Biochemist: Which surface of the target does this antibody Fv cover? The target is the putative septation protein SpoVG from a Clostridiales bacterium.

Target sequence: MVITDVKVRRINSDSKMKAVVSITIDDMFVVHDIKIIDGINGLFVAMPSRKIGDSDYRDIAHPINSETRSYLQEVIFKAYQEQIAADQEAAEQVDVADEAL

Starting Fv: VH: EVQLVESGGGLVQPDGSLRLSCAVSGYFFGSRYNYNWIRQAPGKGLEWVASVNAYGKSNYNPSVKGRITISRDDSKNTFYLQMNSLRAEDTAVYYCARTYYGDDPTPFDVWGQGTLVTVSS VL: DIQLTQSPSSLSASVGDRVTITCRASQSLIHSGSNELNWYQQKPGKAPKLLIYAASSLYSGVPSRFSGSGSGTDFTLTISSLQPEDFATYYCQQSRSLPFTFGQGTKVEIK

Structure prediction before any mutation:
């Protein structure tokens, strides 16, 4: 299994929910609504989940072993950091252009 | 329905070691669930001991730092508390408990029935 | 560490009474606009059960006679009409900061 694309949306840097992410697996399968959450133990990847019954929340899609879980988290966090850096660079370029006008 | 069952409690000598287990029946695989150990000394209140998230990241109460390790085994739907260098003040009922850790507040929503650990001279 | 102080430490009440228990935190429990304060009921020899989370949200399956209120550092658990099954010890607990901490408990006894 290879994650072939990660699409990151930076939703709110001042919220517990930092980003919404989509991943593409083997250029064939997409998982939407993955979140990066700033929990009490630091950042973690929350898989898409739904409420099944009272106090019963289940991931709709998830890794089933530690190696896949670590791989998925590493790829998603890397894409998140790259998106933050890209957004900062774009903001700096806009500021320079405004000063020139 | 999720149920948590503790085991591995018993009588242990000071400076001894013990491993507690918490077996989870029902849904175990959840990126948003943390598993915890909480203890209660006889006639006393509740003390949070340790937690582990779905990614194996753990946190400990400073009161047990360096002597206790929490871990999880996803193949057995079980998590563990390894306790070393046990002291009389570690005598307690040990509960395992689940926390939902999403966007929402994080109470302990499901508890096991507890297992007694007695550290005697 | 955030200290939680409950008041009273114990009380005696009759079936049908209104019972009020307070919890005071050593610092604010607000995190991202939500109060990270929870209430639990514990009977002798049993595990705690969640009653109230986020200061005022009633947990699924908990009778509506239980309610929670308060914000910041001062919180209250209220039982509007005490029932025989409500004689227990009640704990507040904060999830704002590690280590998670509990109040010392409030024992509600039969008068």
């Amino acid at each position: 299994m290879v994650i072939t694309d990660v699409k990151v949306r930076r939703i709110n840097s001042d919220s517990k929910m930092k980003a919404v992410v989509s991943i593409t697996i083997d250029d064939m399968f997409v998982v939407h609504d993955i979140k990066i959450i700033d929990g009490i133990n630091g950042l973690f990847v929350a898989m898409p989940s739904r409420k099944i019954g009272d106090s019963d929340y289940r991931d709709i899609a998830h890794p089933i072993n530690s190696e896949t879980r670590s791989y998925l988290q590493e790829v998603i966090f890397k894409a998140y950091q790259e998106q933050i850096a890209a957004d900062q660079e774009a903001a700096e370029q806009v500021d320079v252009a405004d000063e020139a006008l | 329905e999720v149920q948590l069952v503790e085991s591995g409690g018993g009588l242990v000598q000071p400076d001894g070691s013990l491993r507690l287990s918490c077996a989870v029946s029902g849904y175990f695989f959840g990126s948003r669930y943390n598993y915890n150990w909480i203890r209660q000394a006889p006639g006393k209140g509740l003390e949070w001991v340790a937690s582990v998230n779905a990614y194996g990241k753990s946190n400990y109460n400073p009161s047990v730092k360096g002597r206790i390790t929490i871990s999880r085994d996803d193949s057995k739907n079980t998590f563990y508390l390894q306790m070393n260098s046990l002291r009389a003040e570690d005598t307690a009922v040990y509960y395992c408990a689940r926390t939902y850790y999403g966007d929402d507040p994080t109470p302990f929503d499901v508890w096991g029935q507890g297992t007694l650990v007695t550290v005697s001279s | 560490d955030i200290q939680l102080t409950q008041s009273p430490s114990s009380l005696s009440a009759s079936v049908g009474d209104r019972v009020t228990i307070t919890c005071r935190a050593s610092q604010s429990l607000i995190h991202s606009g939500s109060n990270e304060l929870n209430w639990y009921q514990q009977k002798p020899g049993k595990a705690p059960k969640l009653l109230i989370y986020a200061a005022s949200s009633l947990y699924s399956g908990v009778p509506s006679r239980f309610s929670g209120s308060g914000s910041g550092t001062d919180f209250t658990l209220t039982i509007s009409s005490l029932q025989p099954e409500d004689f227990a010890t009640y704990y507040c607990q904060q999830s704002r900061s590690l280590p998670f901490t509990f109040g010392q408990g409030t024992k509600v006894e039969i008068k």

Structural biologist: It covers several strands, their neighbouring loops and part of a helix. All structures and binding effects here are predicted by computation, not measured in a laboratory. H: and L: mark the binder's heavy and light chains, target residues have no prefix, and numbering is sequential along each chain.

Biochemist: Does L:F100I leave the starting affinity intact?

Structural biologist: Predicted affinity actually increases. In CDR-L3, L:Phe100 rests against Ile40, whereas isoleucine only grazes it. H:Asn34 gains a hydrogen bond to Asn41, although heavy-chain contacts with Ile40, Met47 and Ser49 go. The smaller side chain may let that target loop settle differently. This becomes the best design so far.

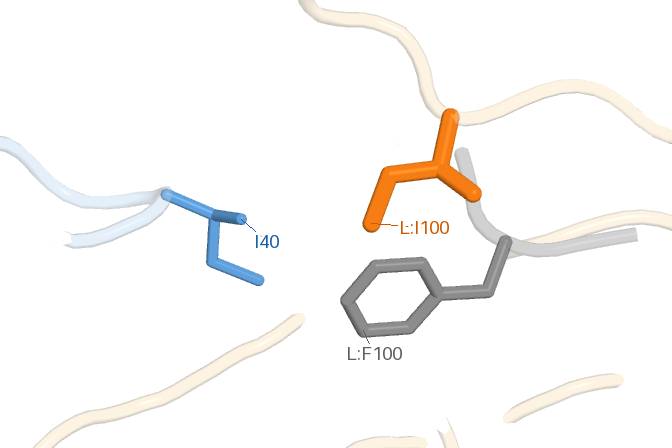
L:F100I beside Ile40, with the old side chain gray, the new one orange and the target's residues blue. Each close-up shows one of several predicted models, with close polar atoms joined by dashes; the text goes by what most predictions agree on, which may be fewer bonds.

Biochemist: What would you expect adding H:N59R to do to binding strength?

Structural biologist: Probably nothing, and it is not kept. In CDR-H2, arginine still lies against Asn41 but loses the asparagine's hydrogen bond. A new bond from the H:Lys57 backbone to Asn41 may compensate.

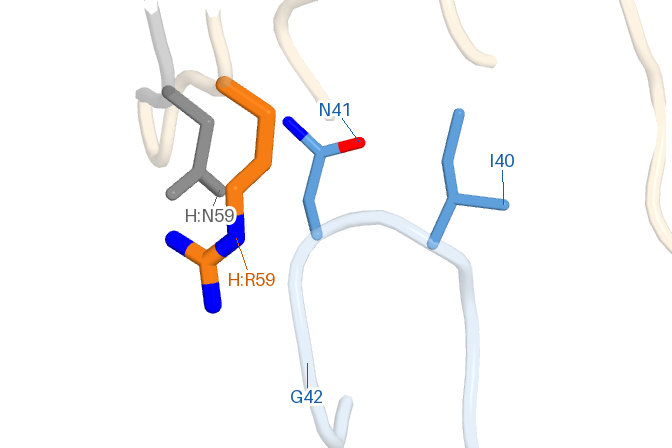
H:N59R with Ile40, Asn41 and Gly42.

Biochemist: Predict how H:N59Y affects complex formation.

Structural biologist: It is predicted to be disfavoured. Tyrosine touches Asn41 and bonds to its backbone, but H:Asn34 and H:Ser51 lose their hydrogen bonds to that residue, and H:Tyr55 leaves Phe44. A rigid ring may disturb this polar cluster where flexible arginine can adapt. H:Asn59 stays.

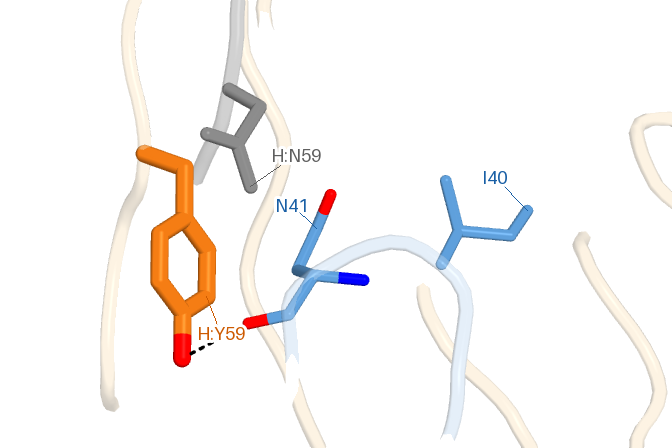
H:N59Y with Ile40 and Asn41.

Biochemist: Does affinity survive L:S32A?

Structural biologist: Yes, computed affinity is about the same. This CDR-L1 position loses its hydrogen bond to the Ser15 backbone while still touching Ser15, suggesting that the bond adds little. With no gain, serine stays.

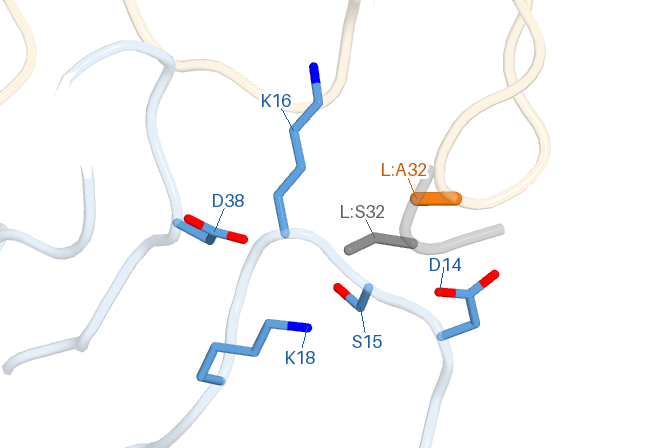
L:S32A near Asp14, Ser15 and Lys16.

Biochemist: What should L:G33K next door do to binding, if anything?

Structural biologist: Probably nothing, by the prediction. Glycine has no steady target contact, and lysine only brushes Asp14, without forming a salt bridge. Contacts with Ile40, Met47 and Ser49 return elsewhere to no clear benefit, so the mutation is set aside.

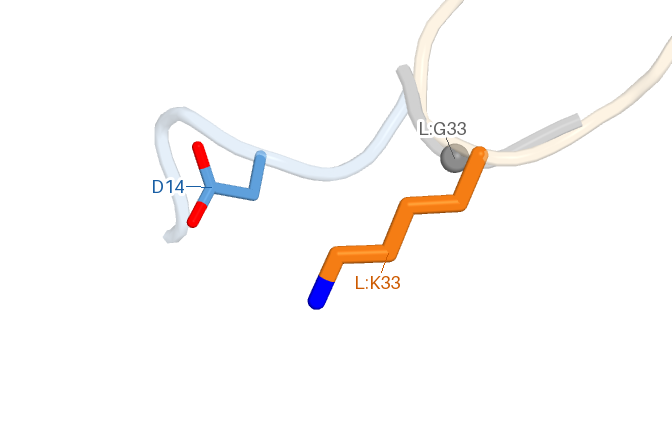
L:G33K with Asp14.

Biochemist: What is the prediction for complex formation with H:S58D?

Structural biologist: It is predicted to be unaffected. Serine and aspartate alike only skim Asn41 from CDR-H2, so the new charge appears to have no partner. It is not carried forward.

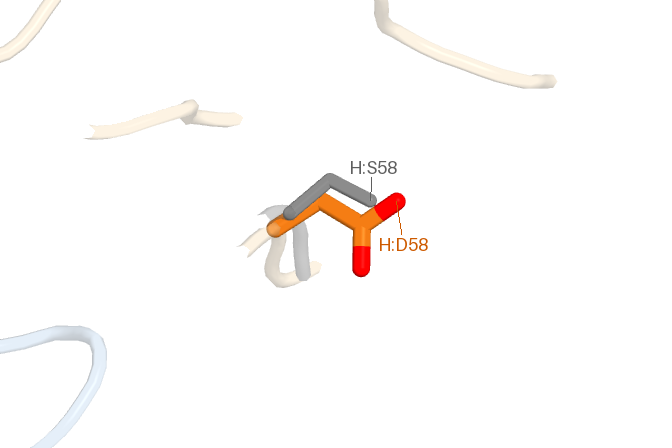
H:S58D, with no target residue close enough to be drawn.

Biochemist: Does H:S31D preserve affinity?

Structural biologist: No, predicted affinity drops sharply. H:Ser31 in CDR-H1 fits against Ala46 and hydrogen-bonds to Asp59 and the Met47 backbone. Of those contacts, aspartate keeps only the bond from its own backbone to Asp59, and it puts a negative charge beside that acid. It also pairs with Arg69, which loses its salt bridge to framework H:Asp74. Repulsion and lost hydrogen bonds probably outweigh the gains, including a bridge from H:Asp103 to Lys35. Serine stays.

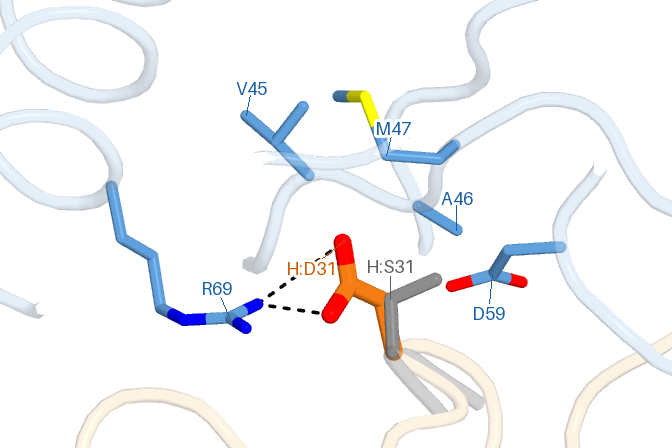
H:S31D among Ala46, Met47, Asp59 and Arg69.

Biochemist: How would you expect H:Y101D to change binding strength?

Structural biologist: It is expected to strengthen it. In CDR-H3, aspartate gives up the tyrosine's contact with Ile37 but still meets Gly39 and Phe44 and bonds to the Ile40 backbone. H:Arg32 now reaches Phe44 and bonds to the Met47 backbone, while H:Ser31 regains its packing against Met47. Removing the ring may give CDR-H1 room to settle. With L:F100I, this is the best design so far.

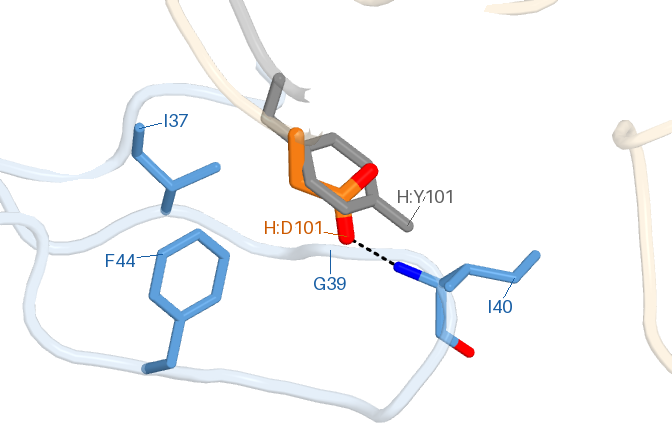
H:Y101D with Ile37, Gly39, Ile40 and Phe44.

Biochemist: Predict the effect of H:Y55Q on the complex.

Structural biologist: Its formation is predicted to be disfavoured. H:Tyr55 in CDR-H2 spans Phe44 and Val45 on a strand and Arg69 and Gln73 on the helix. Glutamine preserves the hydrogen bond to the Val45 backbone but loses the packing against Val45 and Arg69. The broad ring seems to matter, and it stays.

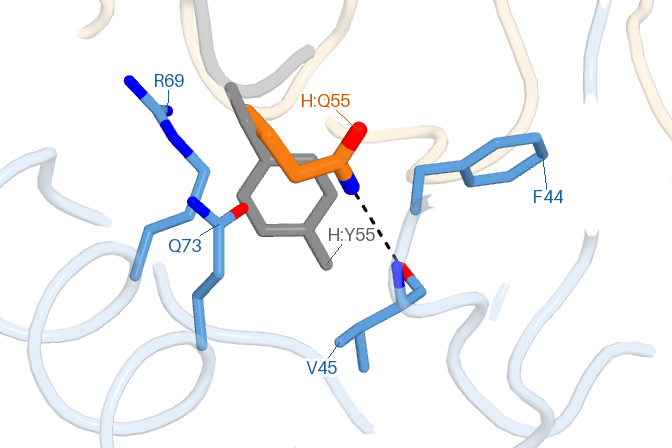
H:Y55Q with Phe44, Val45, Arg69 and Gln73.

Biochemist: Is affinity intact after H:N34Q?

Structural biologist: No, modelled affinity falls. Either amide hydrogen-bonds to Asn41, but with glutamine H:Asn53 loses touch with that residue, while H:Phe29 gains contacts with Ile64 and Arg69. The extra methylene may upset the spacing around Asn41, though the contacts do not settle it. Asparagine stays.

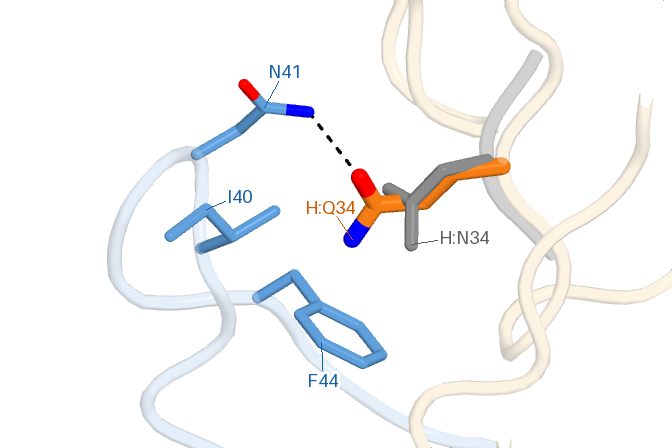
H:N34Q with Ile40, Asn41 and Phe44.

Biochemist: What would H:R98A do to the strength of binding?

Structural biologist: Probably weaken it, according to the prediction. H:Arg98 in CDR-H3 hydrogen-bonds to the Ser55 backbone, whereas alanine makes no lasting contact. Packing of L:Tyr59 against Ser55 and L:Ser60 against Asp54 also goes. The arginine may steady this target loop for both chains, and it is retained.

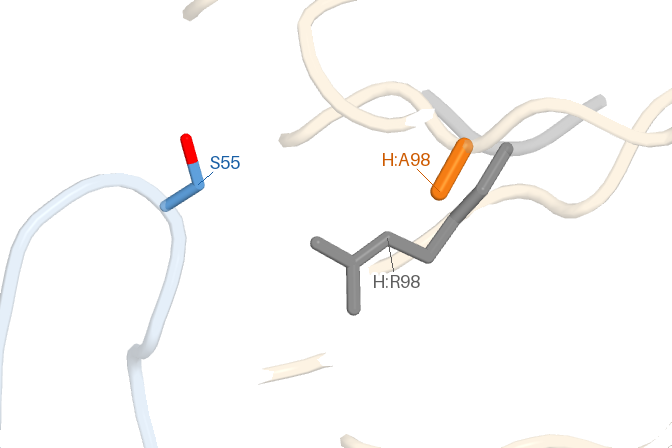
H:R98A with Ser55.

Biochemist: How does complex formation fare with L:S60R?

Structural biologist: It is predicted to be about the same. In CDR-L2, arginine still touches Asp54, but trades the serine's hydrogen bond there for one to Ser55. L:Tyr59 loses its hold on Ser55, and H:Arg98 switches to a salt bridge with Asp56. This looks like an even exchange of partners, and serine stays.

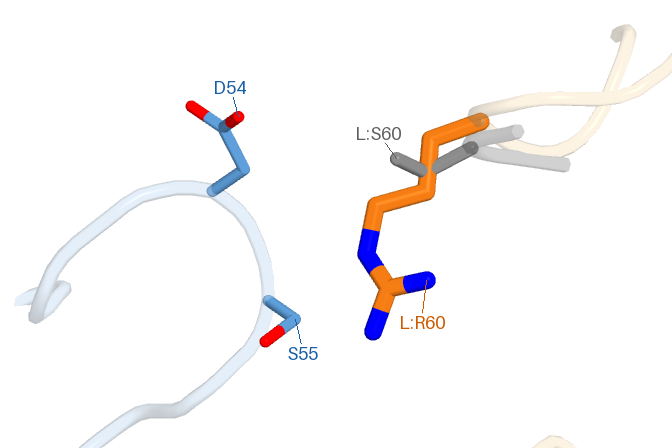
L:S60R with Asp54 and Ser55.

Biochemist: Does H:R98L/L:I100S leave affinity intact?

Structural biologist: No, predicted affinity drops steeply. The design removes the arginine that bonds to the Ser55 backbone and the isoleucine bordering Ile40. The Fv cannot be placed reliably on the target, so there are no new contacts to interpret, and neither mutation can be blamed alone. Both are dropped.

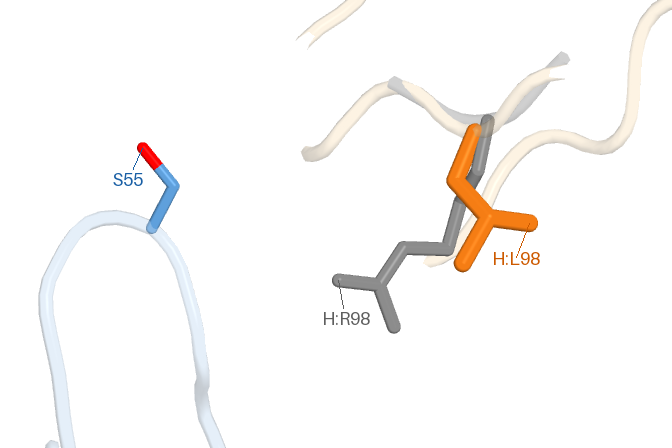
H:R98L with Ser55.

Biochemist: What do you expect for binding with H:R32V?

Structural biologist: I expect it to weaken. Despite the like charge of nearby Lys35, H:Arg32 lies along Phe44, Ala46 and Ser49 and bonds to the Met47 backbone. Valine retains only Ala46, probably fitting these strands less well. New links from H:Tyr33 and H:Arg98 to Asp56 do not rescue the design, so arginine stays.

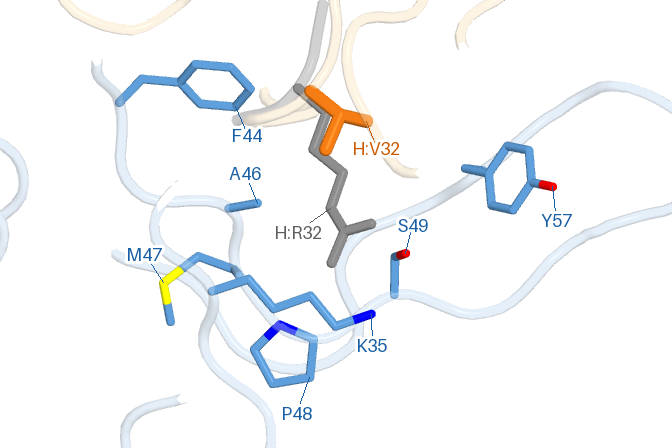
H:R32V with Lys35, Phe44, Ala46, Met47 and Ser49.

Biochemist: Predict what L:S32D does to complex formation.

Structural biologist: It is predicted to leave it unaffected. Serine now only skirts Asp14, Ser15 and Lys16, while aspartate sits against Ser15 and bonds to the Lys16 backbone. As with alanine, a hydrogen bond more or less seems unimportant here. The mutation is not kept.

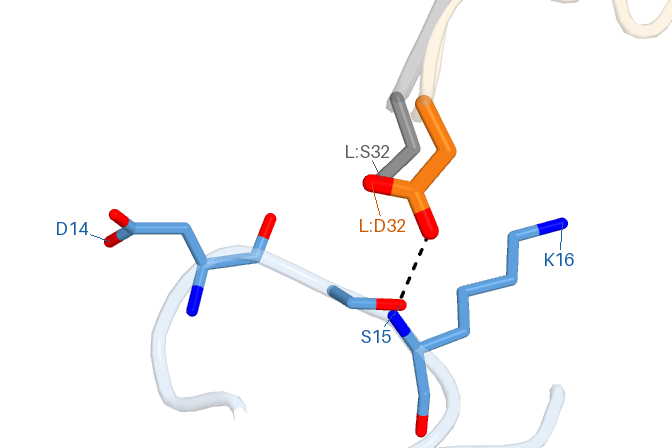
L:S32D with Asp14, Ser15 and Lys16.

Biochemist: Is affinity unchanged by H:A54I/H:Y100R?

Structural biologist: No, computed affinity rises. H:Ala54 bonds to Arg69 through its backbone, whereas isoleucine packs against that residue. H:Arg100 keeps the tyrosine's contact with Tyr57 and adds a hydrogen bond to Ser49. H:Tyr33 and H:Arg98 engage Asp56, and H:Arg32 gains Ile37 while giving up Met47 and Ser49. H:Ser31 also loses its packing against Met47. Both the added nonpolar surface and the new polar links could help, but their shares cannot be separated. The pair joins the best design so far.

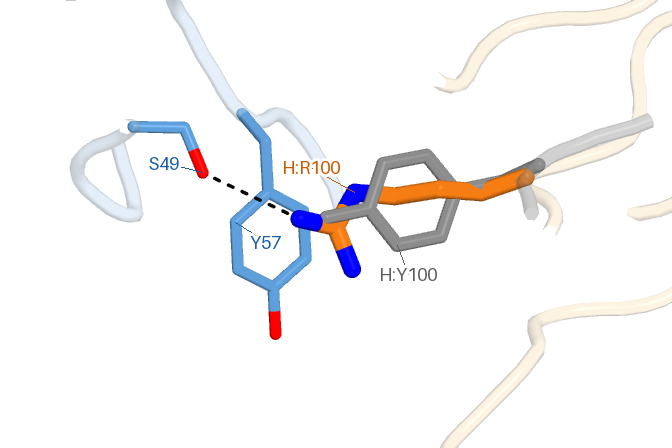
H:Y100R with Ser49 and Tyr57.

Biochemist: What effect on binding would you expect from L:L98F?

Structural biologist: The prediction is weaker binding. Leucine in CDR-L3 touches Ile40, and phenylalanine extends to Asn41 as well. However, H:Ser51 and H:Lys57 lose their hydrogen bonds to Asn41, and H:Tyr27 loses its bond to the Asp59 backbone. The ring may crowd the polar cluster, so leucine stays.

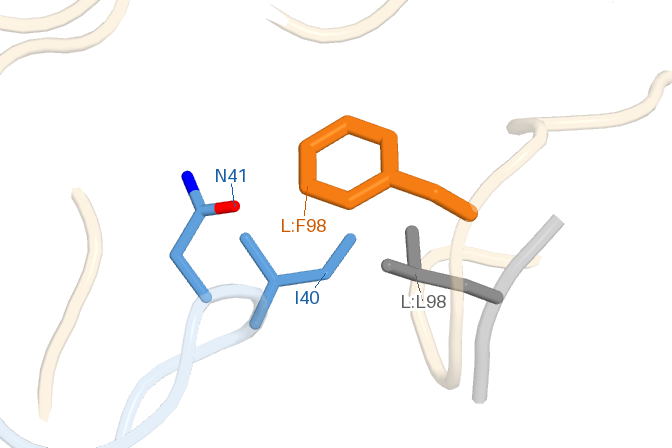
L:L98F with Ile40 and Asn41.

Biochemist: And your prediction for complex formation with H:R32Y?

Structural biologist: It is predicted to be disfavoured. Tyrosine keeps the contacts with Ile37, Phe44 and Ala46, removes the like charge near Lys35 and reaches Ser49, but H:Arg100 loses its hydrogen bond to Ser49. Taken with valine, this suggests that the site suits a long, flexible side chain. Arginine is retained.

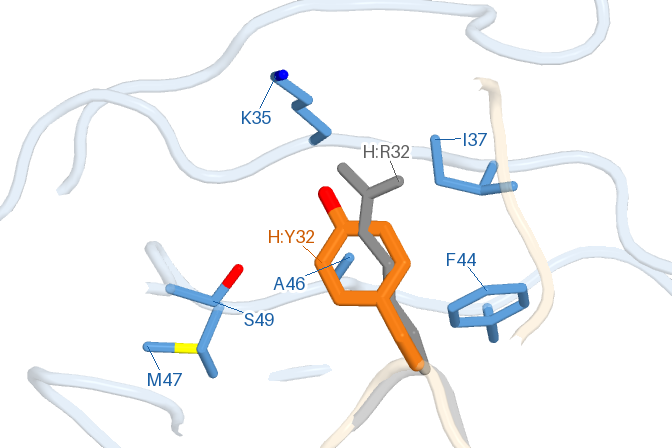
H:R32Y with Lys35, Ile37, Phe44, Ala46 and Ser49.

Biochemist: Which design is best overall?

Structural biologist: The one carrying H:A54I/H:Y100R/H:Y101D/L:F100I. It is predicted to bind far better than the starting Fv, and its interface is modelled with confidence.

Final Fv: VH: EVQLVESGGGLVQPDGSLRLSCAVSGYFFGSRYNYNWIRQAPGKGLEWVASVNIYGKSNYNPSVKGRITISRDDSKNTFYLQMNSLRAEDTAVYYCARTRDGDDPTPFDVWGQGTLVTVSS VL: DIQLTQSPSSLSASVGDRVTITCRASQSLIHSGSNELNWYQQKPGKAPKLLIYAASSLYSGVPSRFSGSGSGTDFTLTISSLQPEDFATYYCQQSRSLPITFGQGTKVEIK

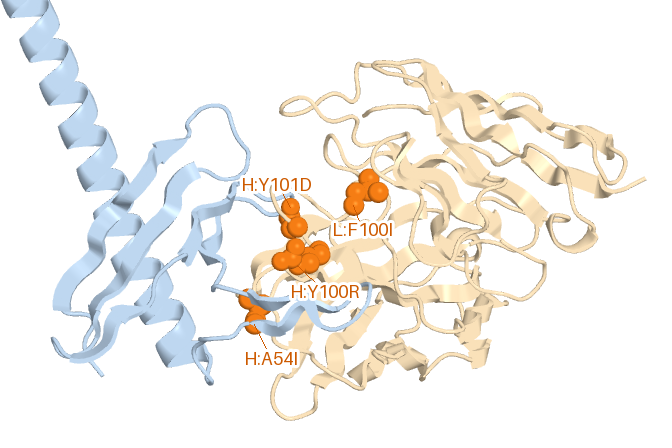
The whole final complex, with the target pale blue, the binder pale orange and the side chains that differ from the start as orange spheres.

Biochemist: So what does this target want from a binder?

Structural biologist: Over the strands and helix, the predictions favour a small hydroxyl at H:Ser31, a long, flexible side chain at H:Arg32 and an aromatic ring at H:Tyr55. They favour H:Arg98 reaching toward Ser55 and Asp56 and, as a pair, H:Ile54 against Arg69 with H:Arg100 by Ser49 and Tyr57. Around Ile40 and Asn41 they prefer modest size: short polar groups at H:Asn34 and H:Asp101, and aliphatic ones at L:Leu98 and L:Ile100.

They argue against placing an acid beside Asp59, trimming H:Arg32 or H:Arg98, and putting rings at H:Arg32, H:Asn59 or L:Leu98. Charges added at the fringe, at L:Ser32, L:Gly33, L:Ser60 or H:Ser58, are tolerated but bring no predicted gain.